Editing a nanobody against an Hsp90 ATPase activator homologue

The target is a bacterial Activator of Hsp90 ATPase homologue 1/2-like C-terminal domain-containing protein.

Target sequence: MTTKSEKPVHVYRVHIKATPEAVWDAITKPEWIERYGYCARAEYDLRPGGKYQAFANTEMAQHGGPNVIIDGEVIEADPPRKLVQTWRILWDPEMKEEGFRRLTWEIEVSPYGITSLTVTHEVGDAPKTAAITSGAIKEAGGGWSYILSDLKTLLETGKTLSAA

Starting nanobody, numbered sequentially: EVQLVESGGGLVQPGRSLTLSCAASGFTLSGYETGWYRQAPGKQRELVAAIKDGGTNYADSVKGRFTISRDNAKNSIYLQMNSLRPEDTALYYCALKITFRAGHHNIFMRYWGQGTQVTVSS

This is the structural model for those sequences.
């Protein structure tokens, strides 16, 4: 019998015709991160205890929102295979109050150059965060599913979904 | 800095009325979605009423009893609460939603006040 305290985990997987090193760079390097998804400037200090921060754009900053819109801490970085971090949305006080959640990126490759990227997001005690990242909020844009599709298209074609 | 300050809460008997006020500073409310939310002990925060250009929206539980309005000159929104019931007891929050484009996504930044308590009891 499942109890009410069981914590959901959301798992997303895409397959990308790119090297694991290219996928790793697209997840971790600022010049790649700004090209897909939210298109945000973001930075990692890729060591245990290092910071992860994504930053507001100019329009957001002009309206008095936080300069850092997502933050977290690196727990494990094993390039090009695995990144484990905490992750928290800061642009809404209720989601900020839900706090840090574990986000895990795993990269596996077949001998034929097809890379599997799996994103595991622990969202059990964070329902408002989960609604955003799962794509349940109609007007917010699709969450991890869209972001990963956008990343795949960028790496395979040189353009994002909206740029085609 | 955006600030939202609620007032007008209190203890009232069932069937009575209250008016809540929310004054905004650091931001002009006109043209944006604003509203009232409430949170009863042990429950999640829920929408009560919202107002934006083109109309208003109400939770089913308050339709016909509550009215949201906006006064642009005072940069304020109001909630007129009539025929109050014990189940209306909650902490009431004013909220402002600003939508920003980020790539193909929209980011909804929501700004909250500290809340004003409404208690409906005999």
């Amino acid at each position: 019998m499942t109890t009410k305290s069981e914590k959901p985990v959301h798992v997303y997987r895409v397959h990308i015709k790119a090297t694991p090193e290219a996928v790793w760079d697209a997840i971790t390097k600022p010049e790649w991160i700004e090209r897909y998804g939210y298109c945000a400037r973001a930075e990692y200090d890729l060591r245990p205890g290092g910071k992860y921060q994504a930053f507001a754009n100019t329009e957001m900053a002009q309206h008095g929102g936080p300069n850092v819109i997502i933050d977290g801490e690196v727990i494990e970085a094993d390039p090009p295979r695995k990144l484990v971090q905490t992750w928290r949305i800061l642009w809404d006080p209720e989601m900020k109050e839900e706090g840090f959640r574990r986000l895990t990126w795993e990269i596996e490759v077949s001998p034929y150059g097809i890379t599997s990227l799996t994103v595991t997001h622990e969202v059990g005690d964070a329902p408002k965060t989960a609604a955003i990242t799962s794509g349940a909020i109609k007007e917010a844009g699709g969450g991890w599913s869209y972001i990963l599709s956008d990343l795949k298209t960028l790496l395979e074609t040189g353009k994002t979904l909206s740029a085609a | 800095e955006v600030q939202l300050v609620e007032s007008g809460g209190g203890l009232v008997q069932p069937g009575r009325s209250l008016t809540l006020s929310c004054a905004a500073s650091g931001f002009t409310l006109s043209g944006y979605e604003t509203g009232w939310y409430r949170q009863a002990p042990g429950k999640q925060r829920e929408l009560v009423a919202a107002i934006k250009d083109g109309g208003t929206n109400y939770a089913d539980s308050v339709k016909g009893r509550f009215t949201i309005s906006r006064d642009n000159a005072k940069n304020s929104i109001y909630l007129q609460m009539n025929s109050l019931r014990p189940e209306d007891t909650a902490l009431y929050y004013c909220a402002l939603k600003i939508t920003f484009r980020a790539g193909h996504h929209n980011i909804f930044m929501r700004y909250w006040g500290q809340g004003t308590q409404v208690t409906v009891s005999s």

All structures and binding outcomes here come from computation rather than measurement.

Q: What does p.Thr99Lys do in the binder's CDR3 loop?

A: The modelled interface holds level, and the start remains the incumbent. Neither side chain steadily touches the target. New contacts elsewhere, including a salt bridge from binder Arg110 to target Asp92, bring no net benefit.

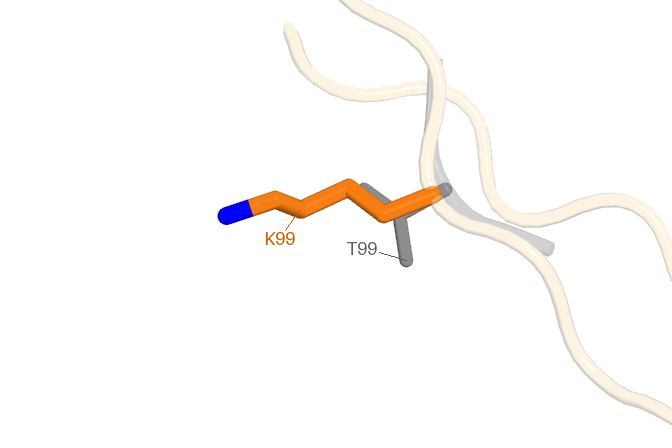
The p.Thr99Lys edit, old side chain gray and new orange; target residues, blue in close-ups, are too distant to appear. Only one of the repeated predictions is pictured each time, with dashes for its possible hydrogen bonds; a bond that most other predictions lack is treated as absent in the text.

Q: How does the CDR3 mutant p.His104Phe/p.Phe108Tyr/p.Met109Tyr/p.Tyr111Gln fare?

A: It is far inferior by the score and is dropped. Binder Met109 originally nestles against target Met60, Pro66 and Trp91, where a rigid tyrosine may fit poorly. With no reliable placement for the mutant, however, no single edit can be blamed.

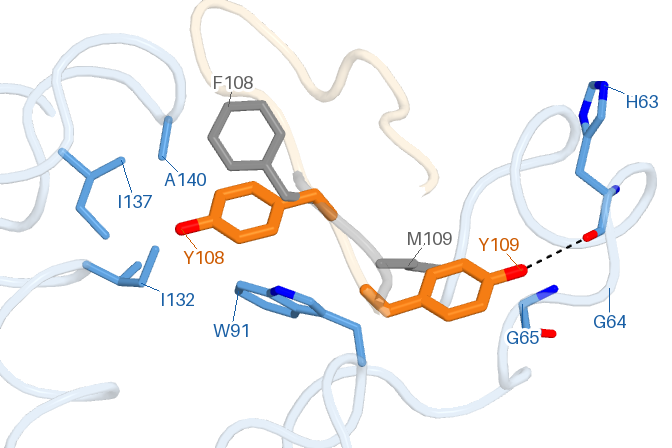
The p.Met109Tyr/p.Phe108Tyr edits near target His63, Trp91 and Ala140.

Q: What about p.Ala102Thr/p.His104Met/p.Phe108Arg/p.Tyr111Leu, in the same loop?

A: The modelled interface deteriorates sharply, so the start stays. In the incumbent, Ala102 rests on target Tyr38, and Phe108 on target Glu139 and Ala140. Added bulk or charge might disturb these contacts, but the mutant's position is too uncertain to tell.

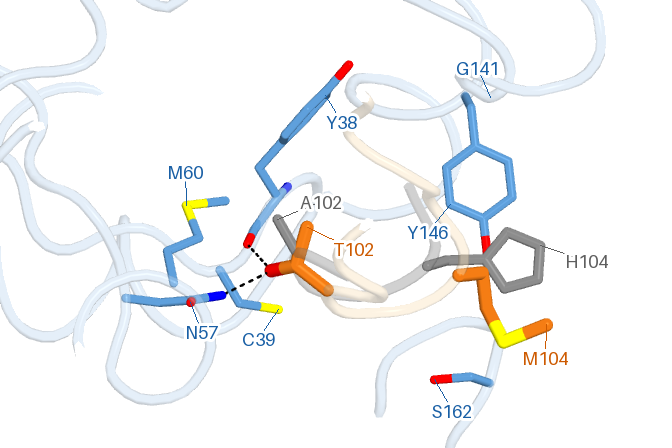
The p.Ala102Thr/p.His104Met edits near target Tyr38 and Tyr146.

Q: What follows from p.Thr99Lys/p.His104Pro/p.His105Gln/p.Phe108Leu?

A: This mutant is expected to enhance affinity and becomes the incumbent. Binder Gln105 keeps histidine's contact with target Tyr38 but hydrogen-bonds to the backbone of Gly142 instead of Gly141. Binder Pro104 still meets target Tyr146 and may stiffen the loop, while Leu108 preserves its predecessor's packing.

Binder Lys99 now touches target Glu139, and binder Lys97 and Arg110 form salt bridges with target Glu139 and Glu94, respectively. Together these changes may outweigh a lost backbone bond between binder Gly103 and target Tyr38.

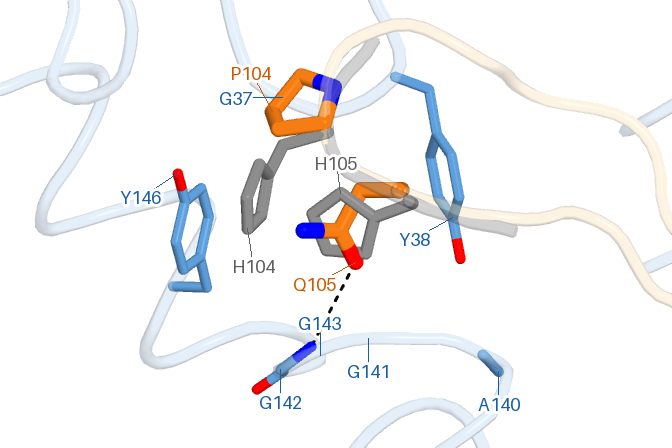
The p.His105Gln/p.His104Pro edits near target Tyr38, Gly142 and Tyr146.

Q: How does p.Phe27Leu/p.Lys97Gln/p.Gly103Tyr/p.Ile107Thr, spanning CDR1 and CDR3, compare?

A: It is expected to reduce affinity greatly and is discarded. No dependable complex emerges, so explanations are tentative. Threonine may be too polar to replace binder Ile107 against target Tyr38, Met60 and Trp91. Tyrosine may crowd binder position 103, and neutral Gln97 cannot keep the salt bridge to target Glu139.

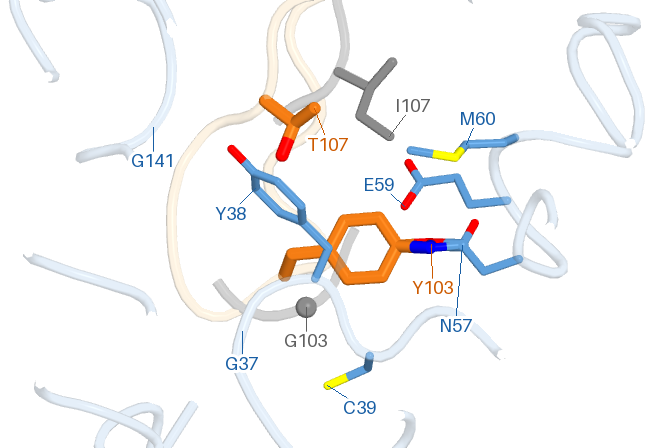
The p.Ile107Thr/p.Gly103Tyr edits near target Tyr38, Cys39 and Met60.

Q: Does moving a side-chain branch with p.Leu108Ile matter?

A: The score is essentially unchanged, and Leu108 stays. Both isomers lie against target Glu139 and Ala140, suggesting that this surface accepts either shape.

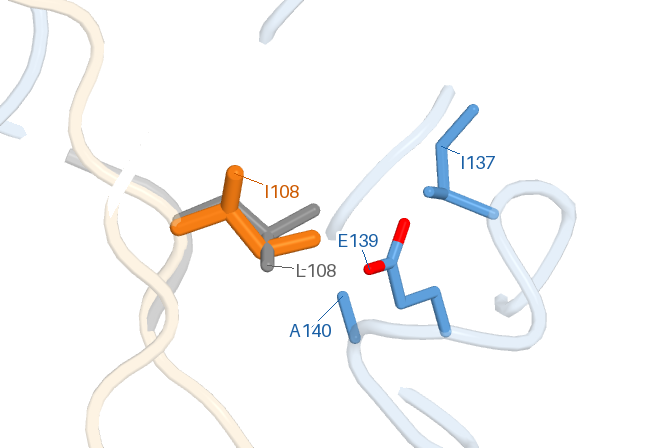
The p.Leu108Ile edit near target Ile137, Glu139 and Ala140.

Q: What is the effect of p.Arg101Ile in CDR3?

A: The modelled interface deteriorates, so Arg101 is kept. Either residue bonds to target Asn57 through its backbone, leaving no direct explanation. Binder Gln105 loses its bond to target Gly142, hinting that the branched isoleucine shifts the loop.

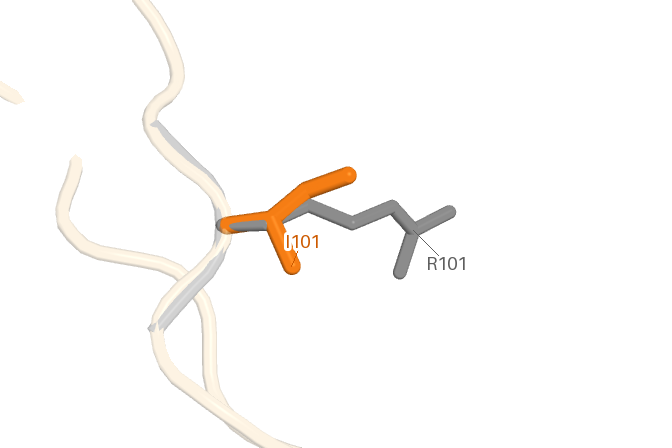
The p.Arg101Ile edit, with no target residue near enough to draw.

Q: What happens with p.Gly55Val/p.Asn106His/p.Arg110Gly?

A: Superior by the score, this mutant becomes the incumbent. Binder Gly110 trades arginine's salt bridge with target Glu94 for backbone hydrogen bonds to target Trp91 and Asp92, perhaps by letting the loop approach more closely. Binder Lys97 switches from target Glu139 to Asp92 and Glu94, and framework Arg45 pairs with target Glu97.

Binder His106 loses asparagine's bonds to target Glu139 and Ala140, while Val55 in CDR2 makes no lasting contact. The credit belongs to the set.

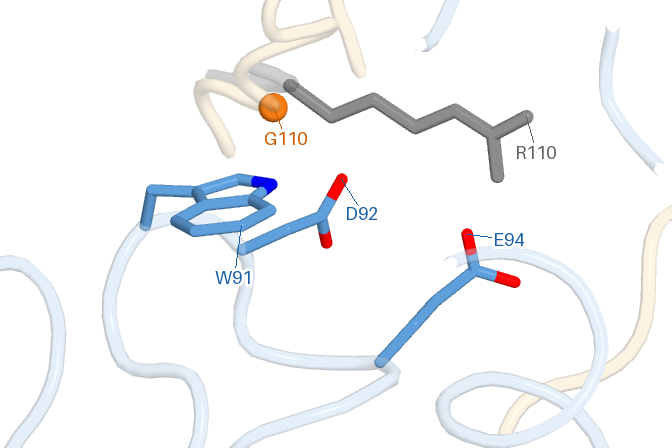
The p.Arg110Gly edit near target Trp91, Asp92 and Glu94.

Q: What does adding a negative charge with p.Gln105Glu do?

A: Predicted affinity is about the same, and Gln105 stays. Glutamate retains the packing against target Tyr38 and Tyr146 and the bond to Gly142, so shape and hydrogen bonding may matter more here than charge.

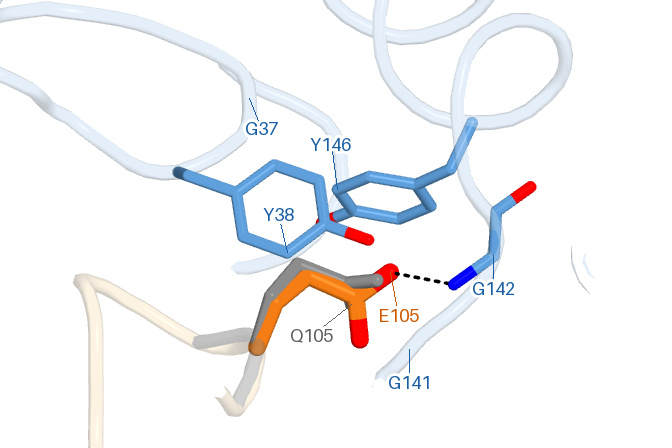
The p.Gln105Glu edit near target Tyr38, Gly142 and Tyr146.

Q: How does p.Tyr32Asn in CDR1 fare?

A: The modelled interface improves, and Asn32 is carried forward. Neither residue has a stable target contact, so the effect is presumably indirect. Binder Val2 gains a backbone bond with target His63, though the contacts do not show why.

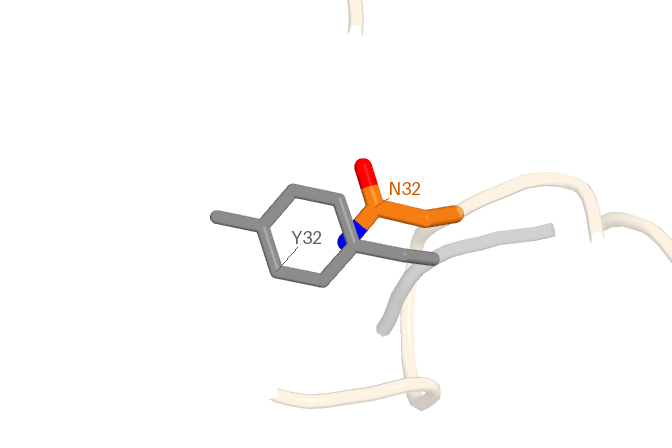
The p.Tyr32Asn edit, with no target residue within drawing range.

Q: What comes of p.Phe100Leu/p.Gln105His/p.His106Gly?

A: The mutant is inferior by the score and is set aside. Binder Leu100 meets target Glu59, Met60 and His63 as phenylalanine does, but offers less surface. Binder His105 lacks the bond to target Gly142, and Gly106 may loosen the loop. Any of these could contribute.

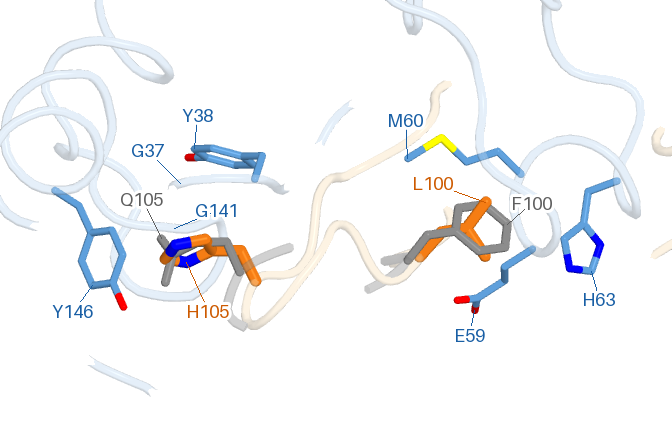
The p.Gln105His/p.Phe100Leu edits near target Tyr38, Met60, His63 and Tyr146.

Q: And p.His106Arg alone?

A: The modelled interface is comparable, so His106 remains. Both residues only graze target Tyr38 and Glu139 to Gly141, and arginine finds no salt bridge, which may explain the indifference.

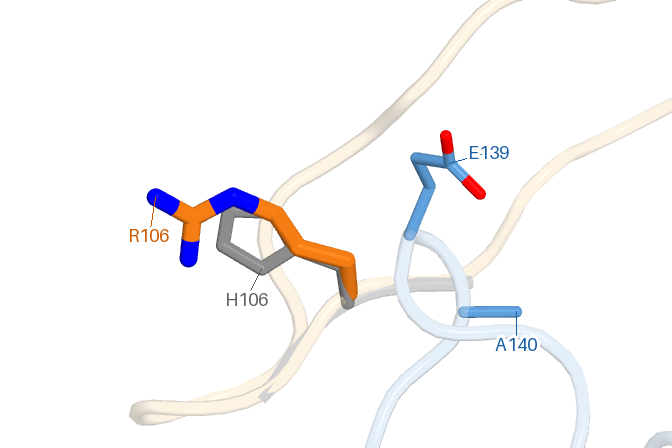
The p.His106Arg edit near target Glu139 and Ala140.

Q: What does p.Tyr111Ser do at the end of CDR3?

A: It is expected to reduce affinity, and Tyr111 stays. The ring leans on target His63, which serine hardly reaches. The binder also loses Met109's contact with target Met60 and backbone bonds to target His63 and Trp91, suggesting that tyrosine braces the surrounding interface.

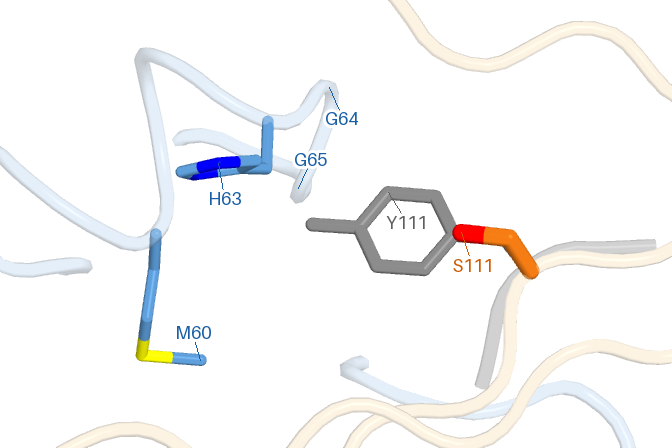
The p.Tyr111Ser edit near target Met60, His63 and Gly65.

Q: How does p.Gly26Asp/p.Phe27Tyr/p.Leu108Ile/p.Met109Leu compare?

A: It roughly ties by the score, leaving the incumbent in place. Binder Tyr27 still meets target His63, and binder Leu109 still meets target Met60 and Trp91, consistent with conservative swaps. Binder Ile108 exchanges a backbone bond to target Trp91 for packing against Glu139 and Ala140, while binder Asp26 has no steady partner.

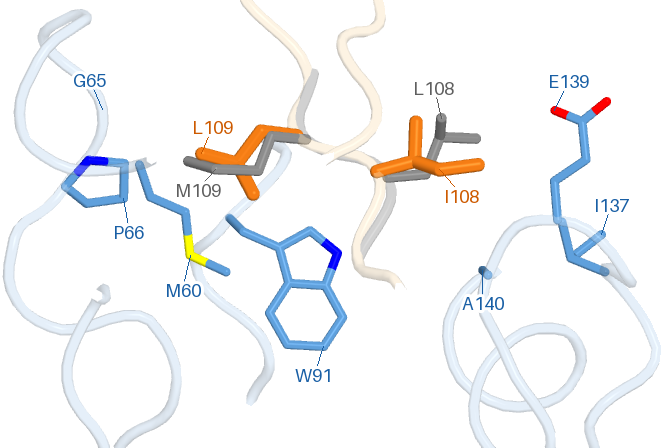
The p.Met109Leu/p.Leu108Ile edits near target Met60, Trp91 and Ala140.

Q: What results from p.Lys97Arg/p.Gln105His/p.His106Asn/p.Gly110Arg?

A: The modelled interface deteriorates severely, and the incumbent stands. Binder Asn106 regains its original bonds, but His105 lacks the one to target Gly142. Binder Arg97 pairs with target Glu139 instead of Asp92 and Glu94, Arg110 lacks glycine's bond to target Asp92, and binder Arg45 leaves target Glu97. A looser hold on this acidic patch is a plausible cause.

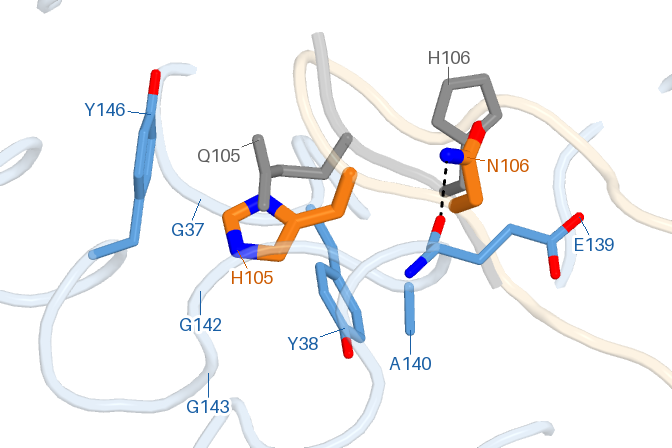
The p.Gln105His/p.His106Asn edits near target Tyr38, Glu139 and Gly142.

Q: What about p.Lys97Arg/p.Arg101Lys/p.Gly110Arg?

A: This mutant is inferior by the score and is not kept. Binder Lys101 preserves the backbone bond to target Asn57, but the salt bridges to target Asp92, Glu94 and Glu97 vanish again. The repetition implicates the edits at 97 and 110 without separating them.

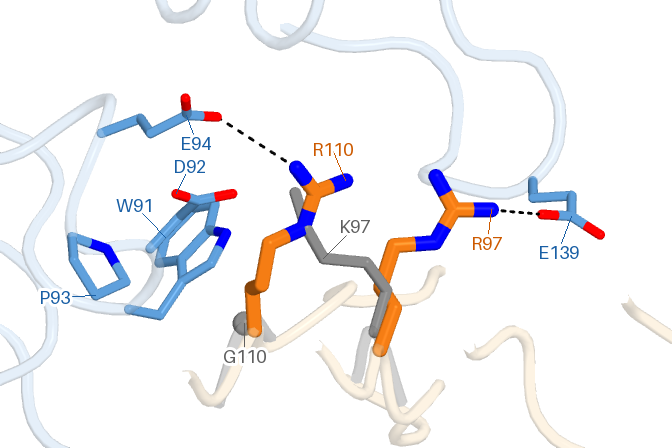
The p.Gly110Arg/p.Lys97Arg edits near target Trp91, Asp92, Glu94 and Glu139.

The best design carries p.Tyr32Asn/p.Gly55Val/p.Thr99Lys/p.His104Pro/p.His105Gln/p.Asn106His/p.Phe108Leu/p.Arg110Gly. It is far superior to the start by the score, with a confidently predicted interface.

Final sequence: EVQLVESGGGLVQPGRSLTLSCAASGFTLSGNETGWYRQAPGKQRELVAAIKDGVTNYADSVKGRFTISRDNAKNSIYLQMNSLRPEDTALYYCALKIKFRAGPQHILMGYWGQGTQVTVSS

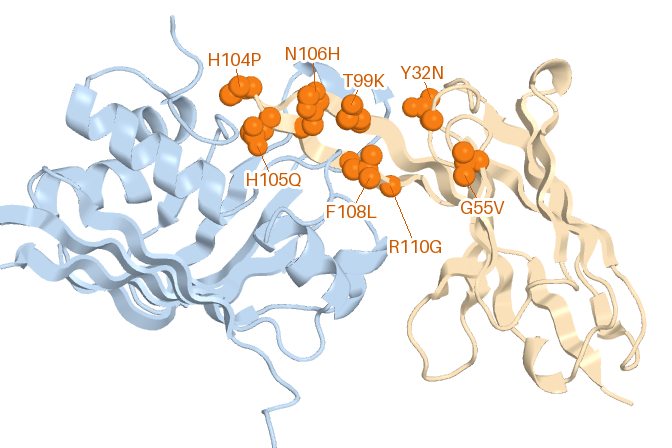
The final complex, target pale blue and binder pale orange, with side chains that differ from the start as orange spheres.

The predictions favor a binder that covers target Tyr38, Met60 and Trp91 with nonpolar side chains: Ala102, Ile107, and methionine or leucine at 109. They favor aromatic rings at binder positions 27, 100 and 111 around target His63, and glutamine or glutamate at 105 to reach the backbone of target Gly142. The target's acidic Asp92, Glu94 and Glu97 are best met by binder Lys97 and Arg45, with Gly110 supplying backbone bonds. Binder Asn32 appears to help indirectly, while position 106 accepts histidine or arginine and 108 accepts leucine or isoleucine.

The predictions disfavor serine at binder position 111, isoleucine at 101, and arginine at both 97 and 110. Less certainly, because the evidence comes from combined edits, they also argue against bulk at 103, a return to histidine at 105, and a polar residue at 107.